The target is an AraC family ligand binding domain-containing protein from Streptomyces chrestomyceticus.

Target sequence: MTTADGWVRYWRDGDRPVEAMHAHFFDHVYPPHSHHSYSFAITDAGAQSFHCRGGTHTSGAGMVMAFNPAEVHDGWPAADLGYRYRIMHIGPSVVSDMISDATEGRTGALPLFPDTPY

Starting minibinder sequence: MSSVLIILFTYYPKPGNALAAVIITAPAPGIASVLSSFMDLAMSDEEITEEDEKKVEEKIEKVYEELRKKGNYELIKKRRGNRKTILIRRVKKR

The predicted pose of the binder on its target:
């Protein structure tokens, strides 16, 4: 899908709360927002800056962003070419199920990611 | 930070690209490469092959090898039918 400010490709799993997006934005600014899901993103080109947990951060090419459910964040371009990135949103039930399966039921507690970006 | 949990992948190696993964990042070479490969497979219109799965697993294992140099981590792999889950997690020093 092509937008006035770049392009976006979107994917959603049919059965589980998992979705992904691949986008390049030249001048797009995300207002503060949050998701019900965990979010994991990789910056492919350019750079995106954002506020999260009281700090200001920049994710450049090759860096990973992680956001916990309900964690408020925004985003704006931090390079002349804007930013190109892929982001995946994974529902908390999927995360807990995967942890429980991997640990044979010993734990399914939801993790908290303390840092962003990486 | 003792709360860092490392990388879960669940594969459904069937049409429809029903992949689920949790990437719990730690500062290690290769984390971005694993995430990149996983997202490429998840968003592909093509069927995920056993070769595709193996390549992602190899990248996860390389991340594990690097993490082991810096701390106490365990690599857990589980397969239940067509579902495969891979977890790297930090463990207490023994």
């Amino acid at each position: 899908m092509t937008t006035a400010d770049g392009w976006v490709r979107y994917w959603r799993d049919g059965d589980r709360p998992v979705e992904a997006m691949h986008a390049h934005f030249f001048d797009h600014v995300y207002p503060p927002h949050s998701h019900h899901s965990y979010s994991f993103a990789i910056t492919d080109a350019g750079a995106q800056s954002f506020h999260c947990r009281g700090g200001t951060h920049t994710s450049g090419a090759g860096m990973v962003m992680a956001f916990n459910p309900a964690e408020v964040h925004d985003g704006w371009p931090a390079a002349d070419l804007g930013y190109r990135y892929r982001i995946m949103h994974i529902g908390p039930s999927v995360v807990s199920d995967m942890i429980s399966d991997a640990t044979e039921g010993r734990t399914g507690a939801l993790p908290l990611f303390p840092d962003t970006p990486y | 930070m003792s709360s860092v949990l490392i990388i879960l992948f669940t594969y459904y190696p069937k049409p429809g690209n029903a992949l689920a993964a949790v990437i719990i990042t730690a500062p290690a070479p290769g984390i971005a490469s694993v995430l990149s490969s996983f997202m490429d497979l998840a968003m592909s219109d093509e069927e995920i092959t056993e070769e595709d799965e193996k390549k992602v697993e190899e990248k996860i294992e390389k991340v594990y090898e690097e993490l082991r140099k810096k701390g106490n981590y365990e690599l857990i792999k589980k397969r239940r039918g067509n579902r495969k889950t891979i977890l790297i997690r930090r463990v207490k020093k023994r």

All structures and outcomes described here were computed, so every effect on binding is a prediction rather than a measurement.

## Design 1

The binder mutations Ser36Thr and Arg83His left performance in silico essentially unchanged. In the first helix, Ser36 had hydrogen-bonded to target Arg86, whereas threonine only rested against it. Histidine gave up Arg83's faint contacts with target Asp97, Met98 and Asp101. Neither loss appeared costly, and the starting design was retained.

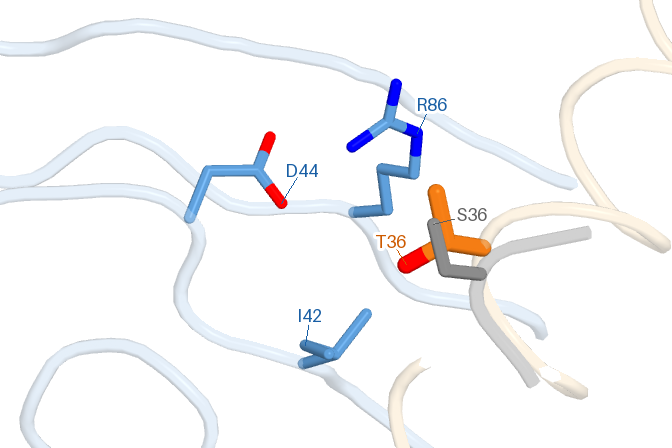
Ser36Thr near target Ile42, Asp44 and Arg86, with the old side chain gray, the new one orange and target residues blue. Here and below, any dashes link polar atoms that lie close in one sampled model; the text goes by what most predictions agree on, which may be fewer bonds.

## Design 2

Ile24Val alone performed on a par with the starting design. In the binder's second strand, isoleucine had packed against target Pro111 and Phe113, while the shorter valine only grazed target Tyr118. The contacts did not explain why this loss was tolerated, and the mutation was not adopted.

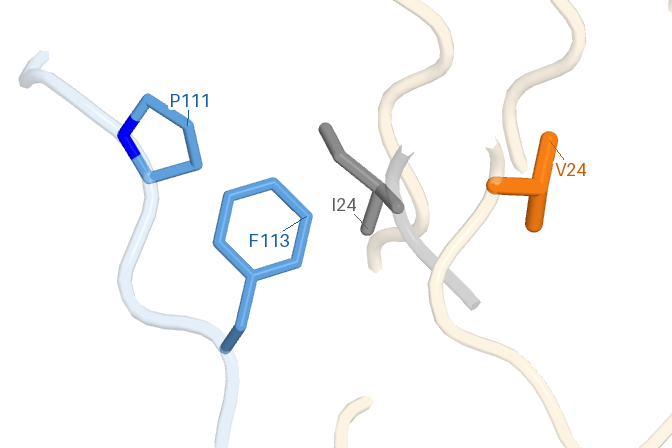
Ile24Val beside target Pro111 and Phe113.

## Design 3

Ser44Tyr with Thr85Tyr also made no appreciable difference. Loop residue Tyr44 packed against target Arg9, which serine had scarcely reached, and hydrogen-bonded to target His22. On the fourth strand, Tyr85 kept threonine's contact with target Met98 and added a hydrogen bond to target Asp101. Binder Arg83, however, approached target Arg16, and repulsion may have offset these gains.

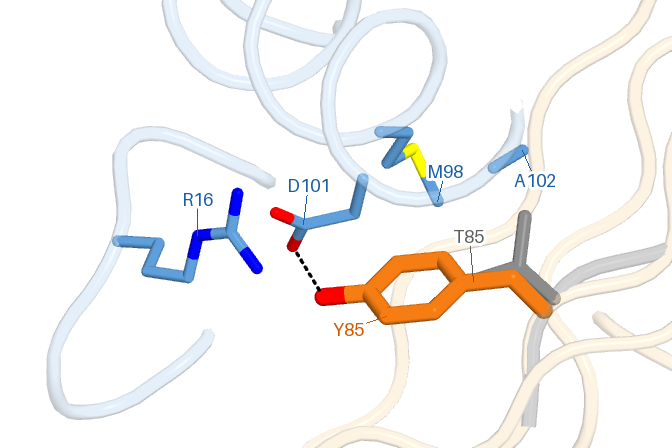
Thr85Tyr with target Arg16, Met98, Asp101 and Ala102.

## Design 4

Ile24Val combined with Ala26Gly outperformed the starting design in silico. Val24 held on to target Phe113 but not Pro111. Gly26 brushed target Tyr118, where alanine had made no stable contact, and binder Pro27 now packed on that ring. Since Ile24Val alone had been neutral, the gain probably required glycine, whose flexibility may have let the loop settle. This became the best design so far.

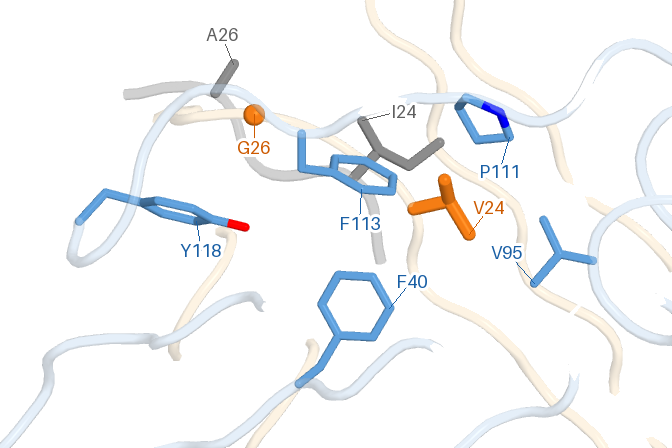
Ile24Val and Ala26Gly among target Phe40, Val95, Pro111, Phe113 and Tyr118.

## Design 5

Thr25Glu and Gly26Tyr together underperformed design 4. Glutamate lost threonine's light contacts with target Phe113 and Tyr118, and tyrosine touched Tyr118 no more firmly than glycine had. A charge beside these aromatic rings, a less flexible loop, or both could have been responsible.

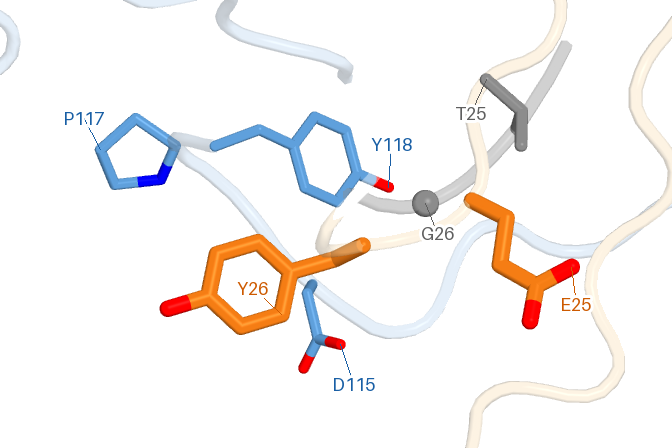
Thr25Glu and Gly26Tyr near target Asp115, Pro117 and Tyr118, with the old binder superimposed on the new pose.

## Design 6

With Ile31Trp and Thr85Val, the binder underperformed in silico. In the first helix, Ile31 had packed on target Tyr118, but tryptophan lay against target Val64 instead. Val85 packed on target Met98, which threonine had only skimmed. The bulky indole may have fitted poorly, although the two mutations were not tested separately.

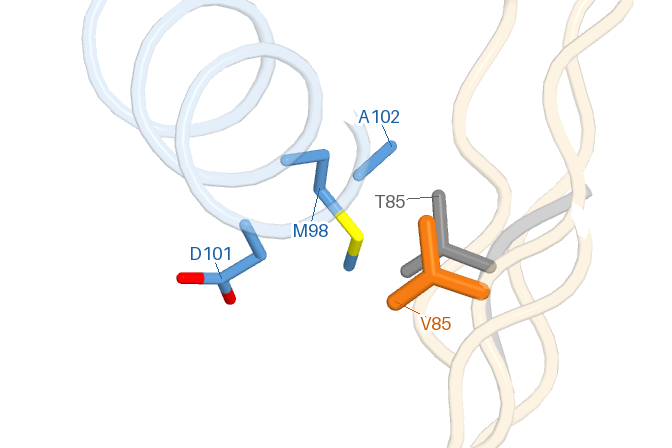
Thr85Val facing target Met98, Asp101 and Ala102.

## Design 7

The pair Ile6Phe and Gly16Val underperformed the best design so far. From the first strand, Ile6 had packed against Met98 and Ile99 of a target helix, and phenylalanine kept neither contact. Loop position 16 had no lasting contact before or after. Lost hydrophobic packing was a plausible cause, though valine could also have strained the loop.

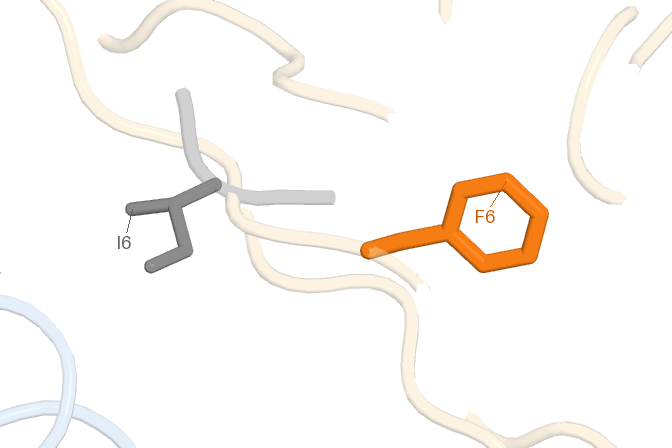
Ile6Phe, with the old binder superimposed on the new pose and no target residue close enough to be shown.

## Design 8

Pro27Leu, a single mutation, underperformed design 4. Both side chains packed on target Tyr118, so the contacts offered little explanation. Proline restricts the backbone as leucine cannot, and may have held this loop in a suitable shape.

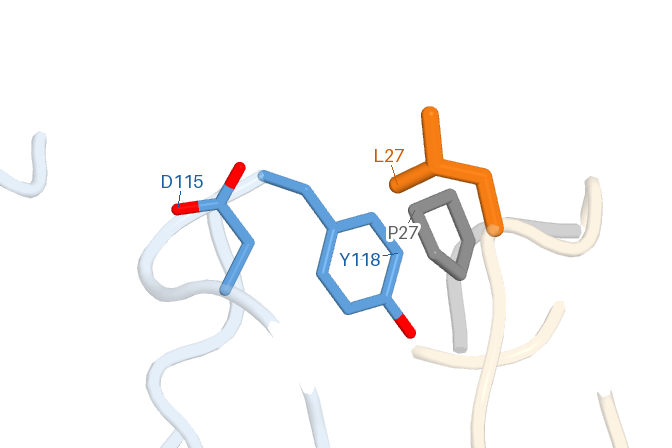
Pro27Leu beside target Asp115 and Tyr118.

## Design 9

Ser3Asn with Thr25Val outperformed design 4 in silico and became the best design so far. Position 3 stayed clear of the target. Thr25 had only skimmed target Phe113 and Tyr118, whereas Val25 packed on target Phe40 and formed a backbone hydrogen bond with Tyr118. The binder shifted, bringing its Leu19 against target Ala20 and its Val22 against target Val18.

Valine keeps threonine's branched shape but replaces the hydroxyl with a methyl group, which should suit an aromatic surface. It was the likelier source of the gain, although no design isolated it.

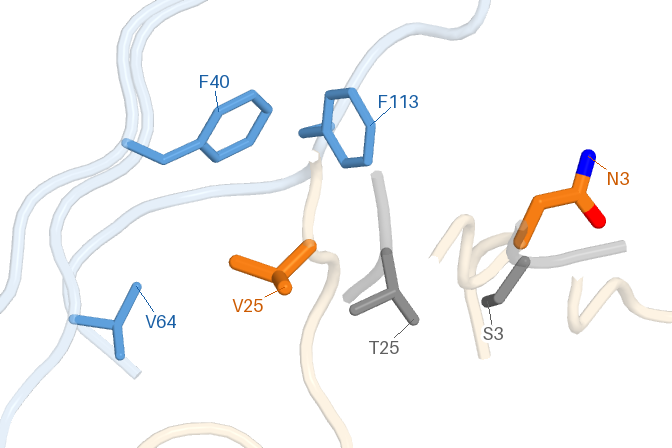
Thr25Val and Ser3Asn, shown with target Phe40, Val64 and Phe113.

## Design 10

Pro27Gly and Ala32Pro underperformed design 9 by a wide margin. Glycine abandoned Pro27's packing on target Pro114 and Tyr118. Pro32 pressed on target Val64, which alanine had touched lightly, but binder Val24 lost target Phe40. The loop may have become too loose, and the new proline may have distorted the first helix.

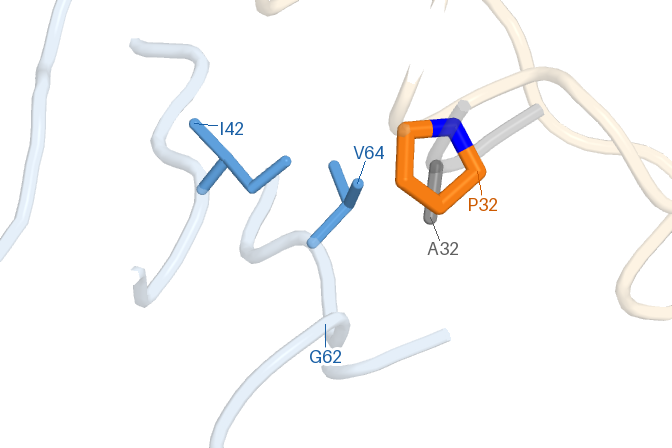
Ala32Pro near target Ile42, Gly62 and Val64.

## Design 11

The design carrying Pro27Trp and Arg89Tyr also underperformed heavily. Tryptophan kept target Tyr118 but lost Pro114, while position 89, on the fourth strand, merely traded a glancing contact with target Thr103 for one with Ala102. The binder moved, and its Val22 left target Val18 and Met98. As with leucine, a larger hydrophobic residue seemed a poor substitute for Pro27.

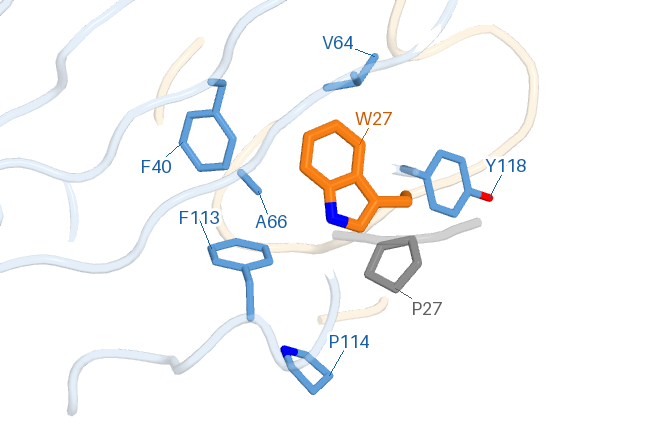
Pro27Trp amid target Phe40, Val64, Phe113, Pro114 and Tyr118.

## Design 12

Introducing Ser2Glu and Val25Pro gave a binder that underperformed in silico. Position 2 made no steady contact in either form. Pro25 barely reached target Pro114, and in the shifted pose it lacked both the Phe40 packing and the Tyr118 hydrogen bond. Proline has no amide hydrogen and fits strands poorly, which may explain the loss.

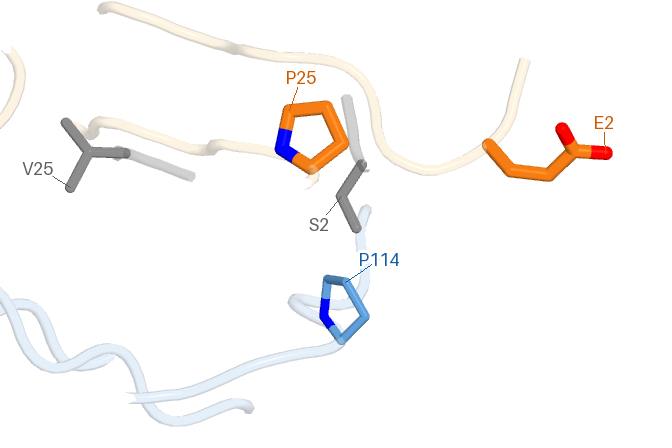
Val25Pro and Ser2Glu with target Pro114, the old binder superimposed on the new pose.

## Design 13

Val25Gly together with Pro27Ser underperformed the best design so far. Gly25 lost valine's hold on target Phe40 and Tyr118, Ser27 only grazed Tyr118 and left target Pro114, and the pose changed. Both mutations removed nonpolar surface and loosened the backbone, probably weakening the fit to this aromatic patch.

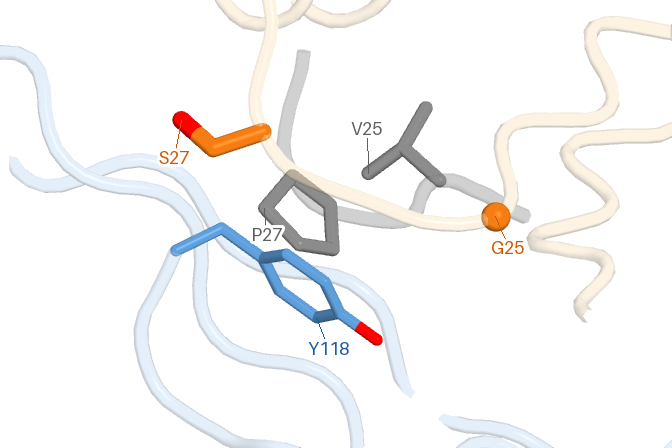
Val25Gly and Pro27Ser near target Tyr118, with the old binder superimposed on the new pose.

## Design 14

Ile7Phe and Gly26Val markedly underperformed design 9. On the first strand, Phe7 reached target Ile99 and Pro111, which isoleucine had not. Val26 still brushed target Tyr118 but no longer Phe113, and binder Val24 came away from target Phe40. The new aromatic packing may have displaced the neighboring strand, or the loop may have needed its glycine.

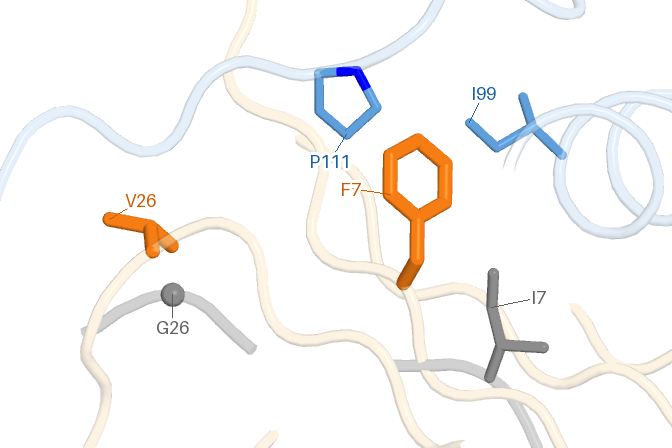
Ile7Phe and Gly26Val with target Ile99 and Pro111, the old binder superimposed on the new pose.

## Design 15

Val25Arg with Thr85Pro underperformed severely in silico. Arginine found no stable partner to replace target Phe40 and Tyr118, and the binder shifted. Pro85 kept threonine's contact with target Ala102 and added Asp101, but proline may have disrupted the pairing of the fourth strand.

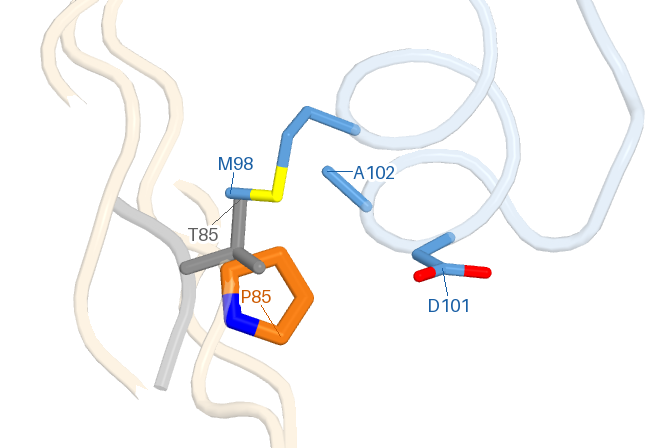
Thr85Pro against target Met98, Asp101 and Ala102.

## Design 16

Paired with Phe9Glu, Val25Arg again underperformed by a large margin. In another shifted pose, Arg25 packed on target Pro114 and formed a salt bridge with target Asp115, which apparently did not make up for leaving Phe40 and Tyr118. Position 9, in the first strand, had no stable target contact either way, so any harm from glutamate may have come through the binder's own fold.

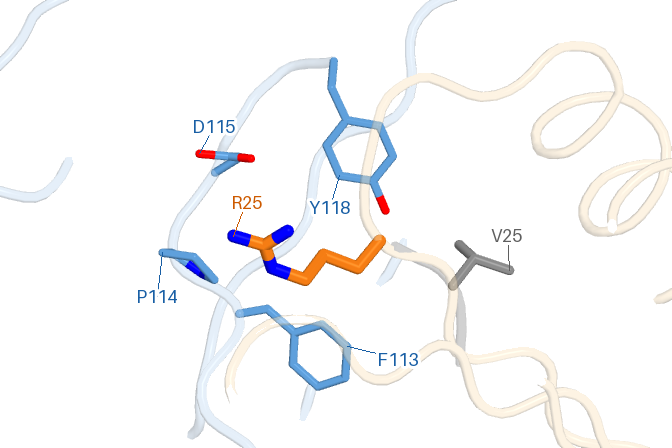
Val25Arg near target Phe113, Pro114, Asp115 and Tyr118, with the old binder superimposed on the new pose.

## Design 17

Asp40Glu and Met43Lys, both in the first helix, strongly underperformed design 9. Glu40 preserved the salt bridge to target Arg86. Met43 had packed on target Trp11 and Arg86, whereas lysine kept only Trp11 and hydrogen-bonded to target His22. Binder Asp45 also lost its salt bridge to target Arg9. A positive charge near these arginines was the likelier problem, though it was not tested alone.

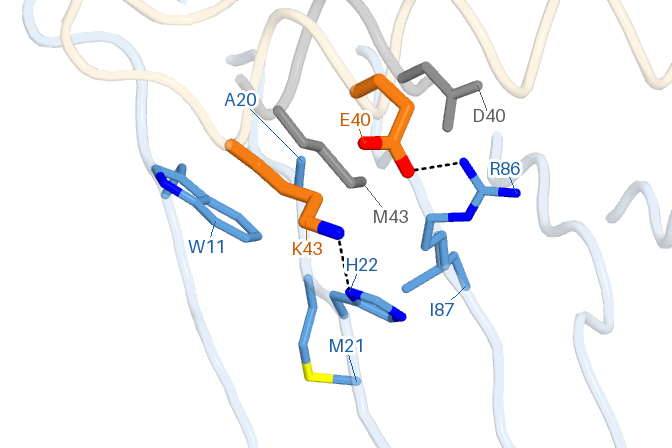
Met43Lys and Asp40Glu with target Trp11, Ala20, His22 and Arg86.

## Design 18

Val25Gly and Gly26Val, which exchanged two neighboring residues, underperformed in silico. Gly25 only skimmed target Phe113, Pro114 and Tyr118, and Val26 remained as peripheral as glycine had been. Binder Val24 took over the backbone hydrogen bond to Tyr118, but position 25 no longer packed on target Phe40. The valine's exact placement therefore seemed to matter.

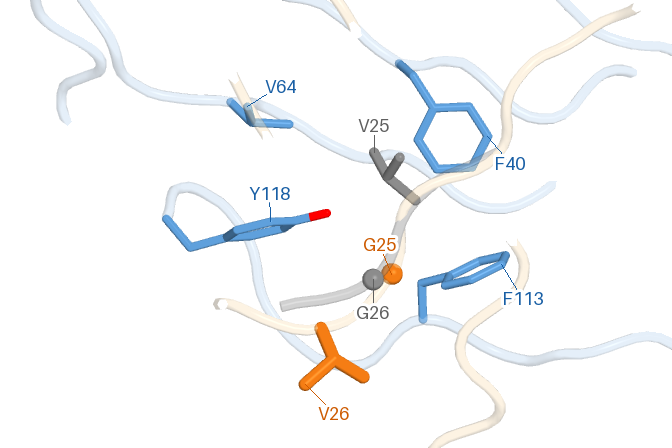
Val25Gly and Gly26Val near target Phe40, Val64, Phe113 and Tyr118.

## Design 19

Leu19Pro outperformed design 9 in silico and was carried forward. In the loop before the second strand, proline kept leucine's contacts with target Trp11, Val18 and Glu19, and exchanged Ala20 for Met88. Nearby, binder Asn17 gained a hydrogen bond between its backbone and that of target Arg12. Binder Glu74 formed a salt bridge with target Arg106, while binder Ser36 lost its backbone hydrogen bond to target Arg86. The gain belonged to this one mutation, perhaps because proline fixed the loop in a shape that paired with the target strand.

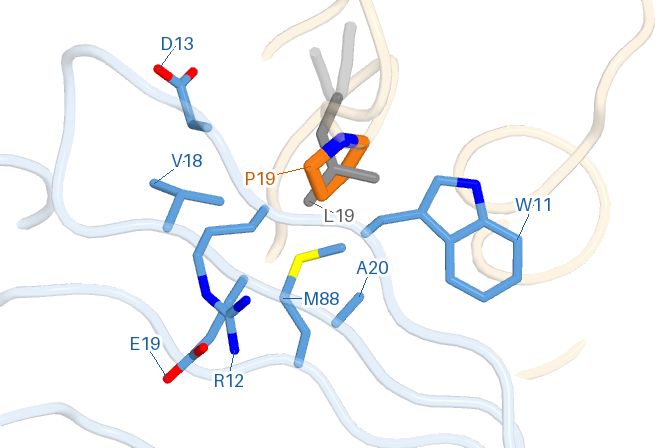
Leu19Pro among target Trp11, Arg12, Val18, Glu19, Ala20 and Met88.

## The final design

Design 19 was the best overall and far outperformed the starting design in silico, with a confidently predicted interface. It carried Ser3Asn, Leu19Pro, Ile24Val, Thr25Val and Ala26Gly.

Final sequence: MSNVLIILFTYYPKPGNAPAAVIVVGPAPGIASVLSSFMDLAMSDEEITEEDEKKVEEKIEKVYEELRKKGNYELIKKRRGNRKTILIRRVKKR

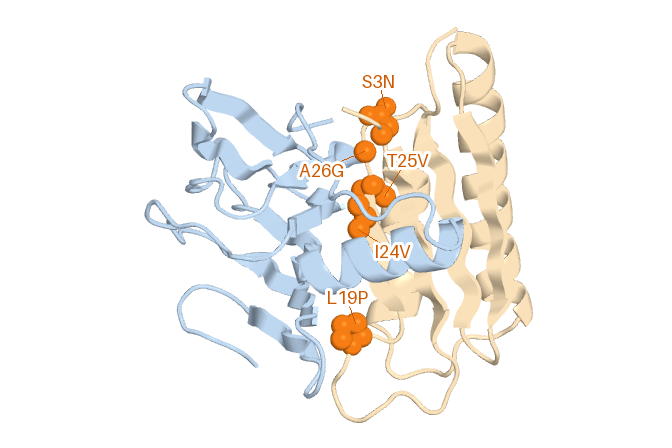
The final complex, with the target pale blue, the binder pale orange and side chains that differ from the start as orange spheres.

## What the target wants from a binder

The predictions favored compact nonpolar side chains against the target's Phe40, Phe113 and Tyr118. Binder Val24 and Val25 supplied them, followed by a flexible Gly26 and a rigid Pro27, with Ile31 also resting on Tyr118. Proline was likewise preferred at binder position 19, against target Trp11 and Met88.

In the final model, binder Val4, Ile6, Leu8 and Val22 covered the hydrophobic patch around target Met98 and Ile99, while binder Leu35, Phe38, Met39 and Met43 packed on the target's strands. Complementary charges completed the interface: binder Asp40, Asp45 and Glu74 met target Arg86, Arg9 and Arg106, and binder Lys78 and Arg80 met target Asp101. Most of these positions were never varied, so their roles were inferred from structure alone.

The predictions disfavored designs with charge, glycine or proline at binder position 25, larger residues at 26, or any tested replacement of Pro27. Bulky aromatics at 6, 7 or 31, proline at 32 or 85, glutamate at 9 and lysine at 43 also warranted caution, although each was tested only alongside another mutation. New hydrogen bonds or salt bridges did not rescue designs that gave up close nonpolar packing.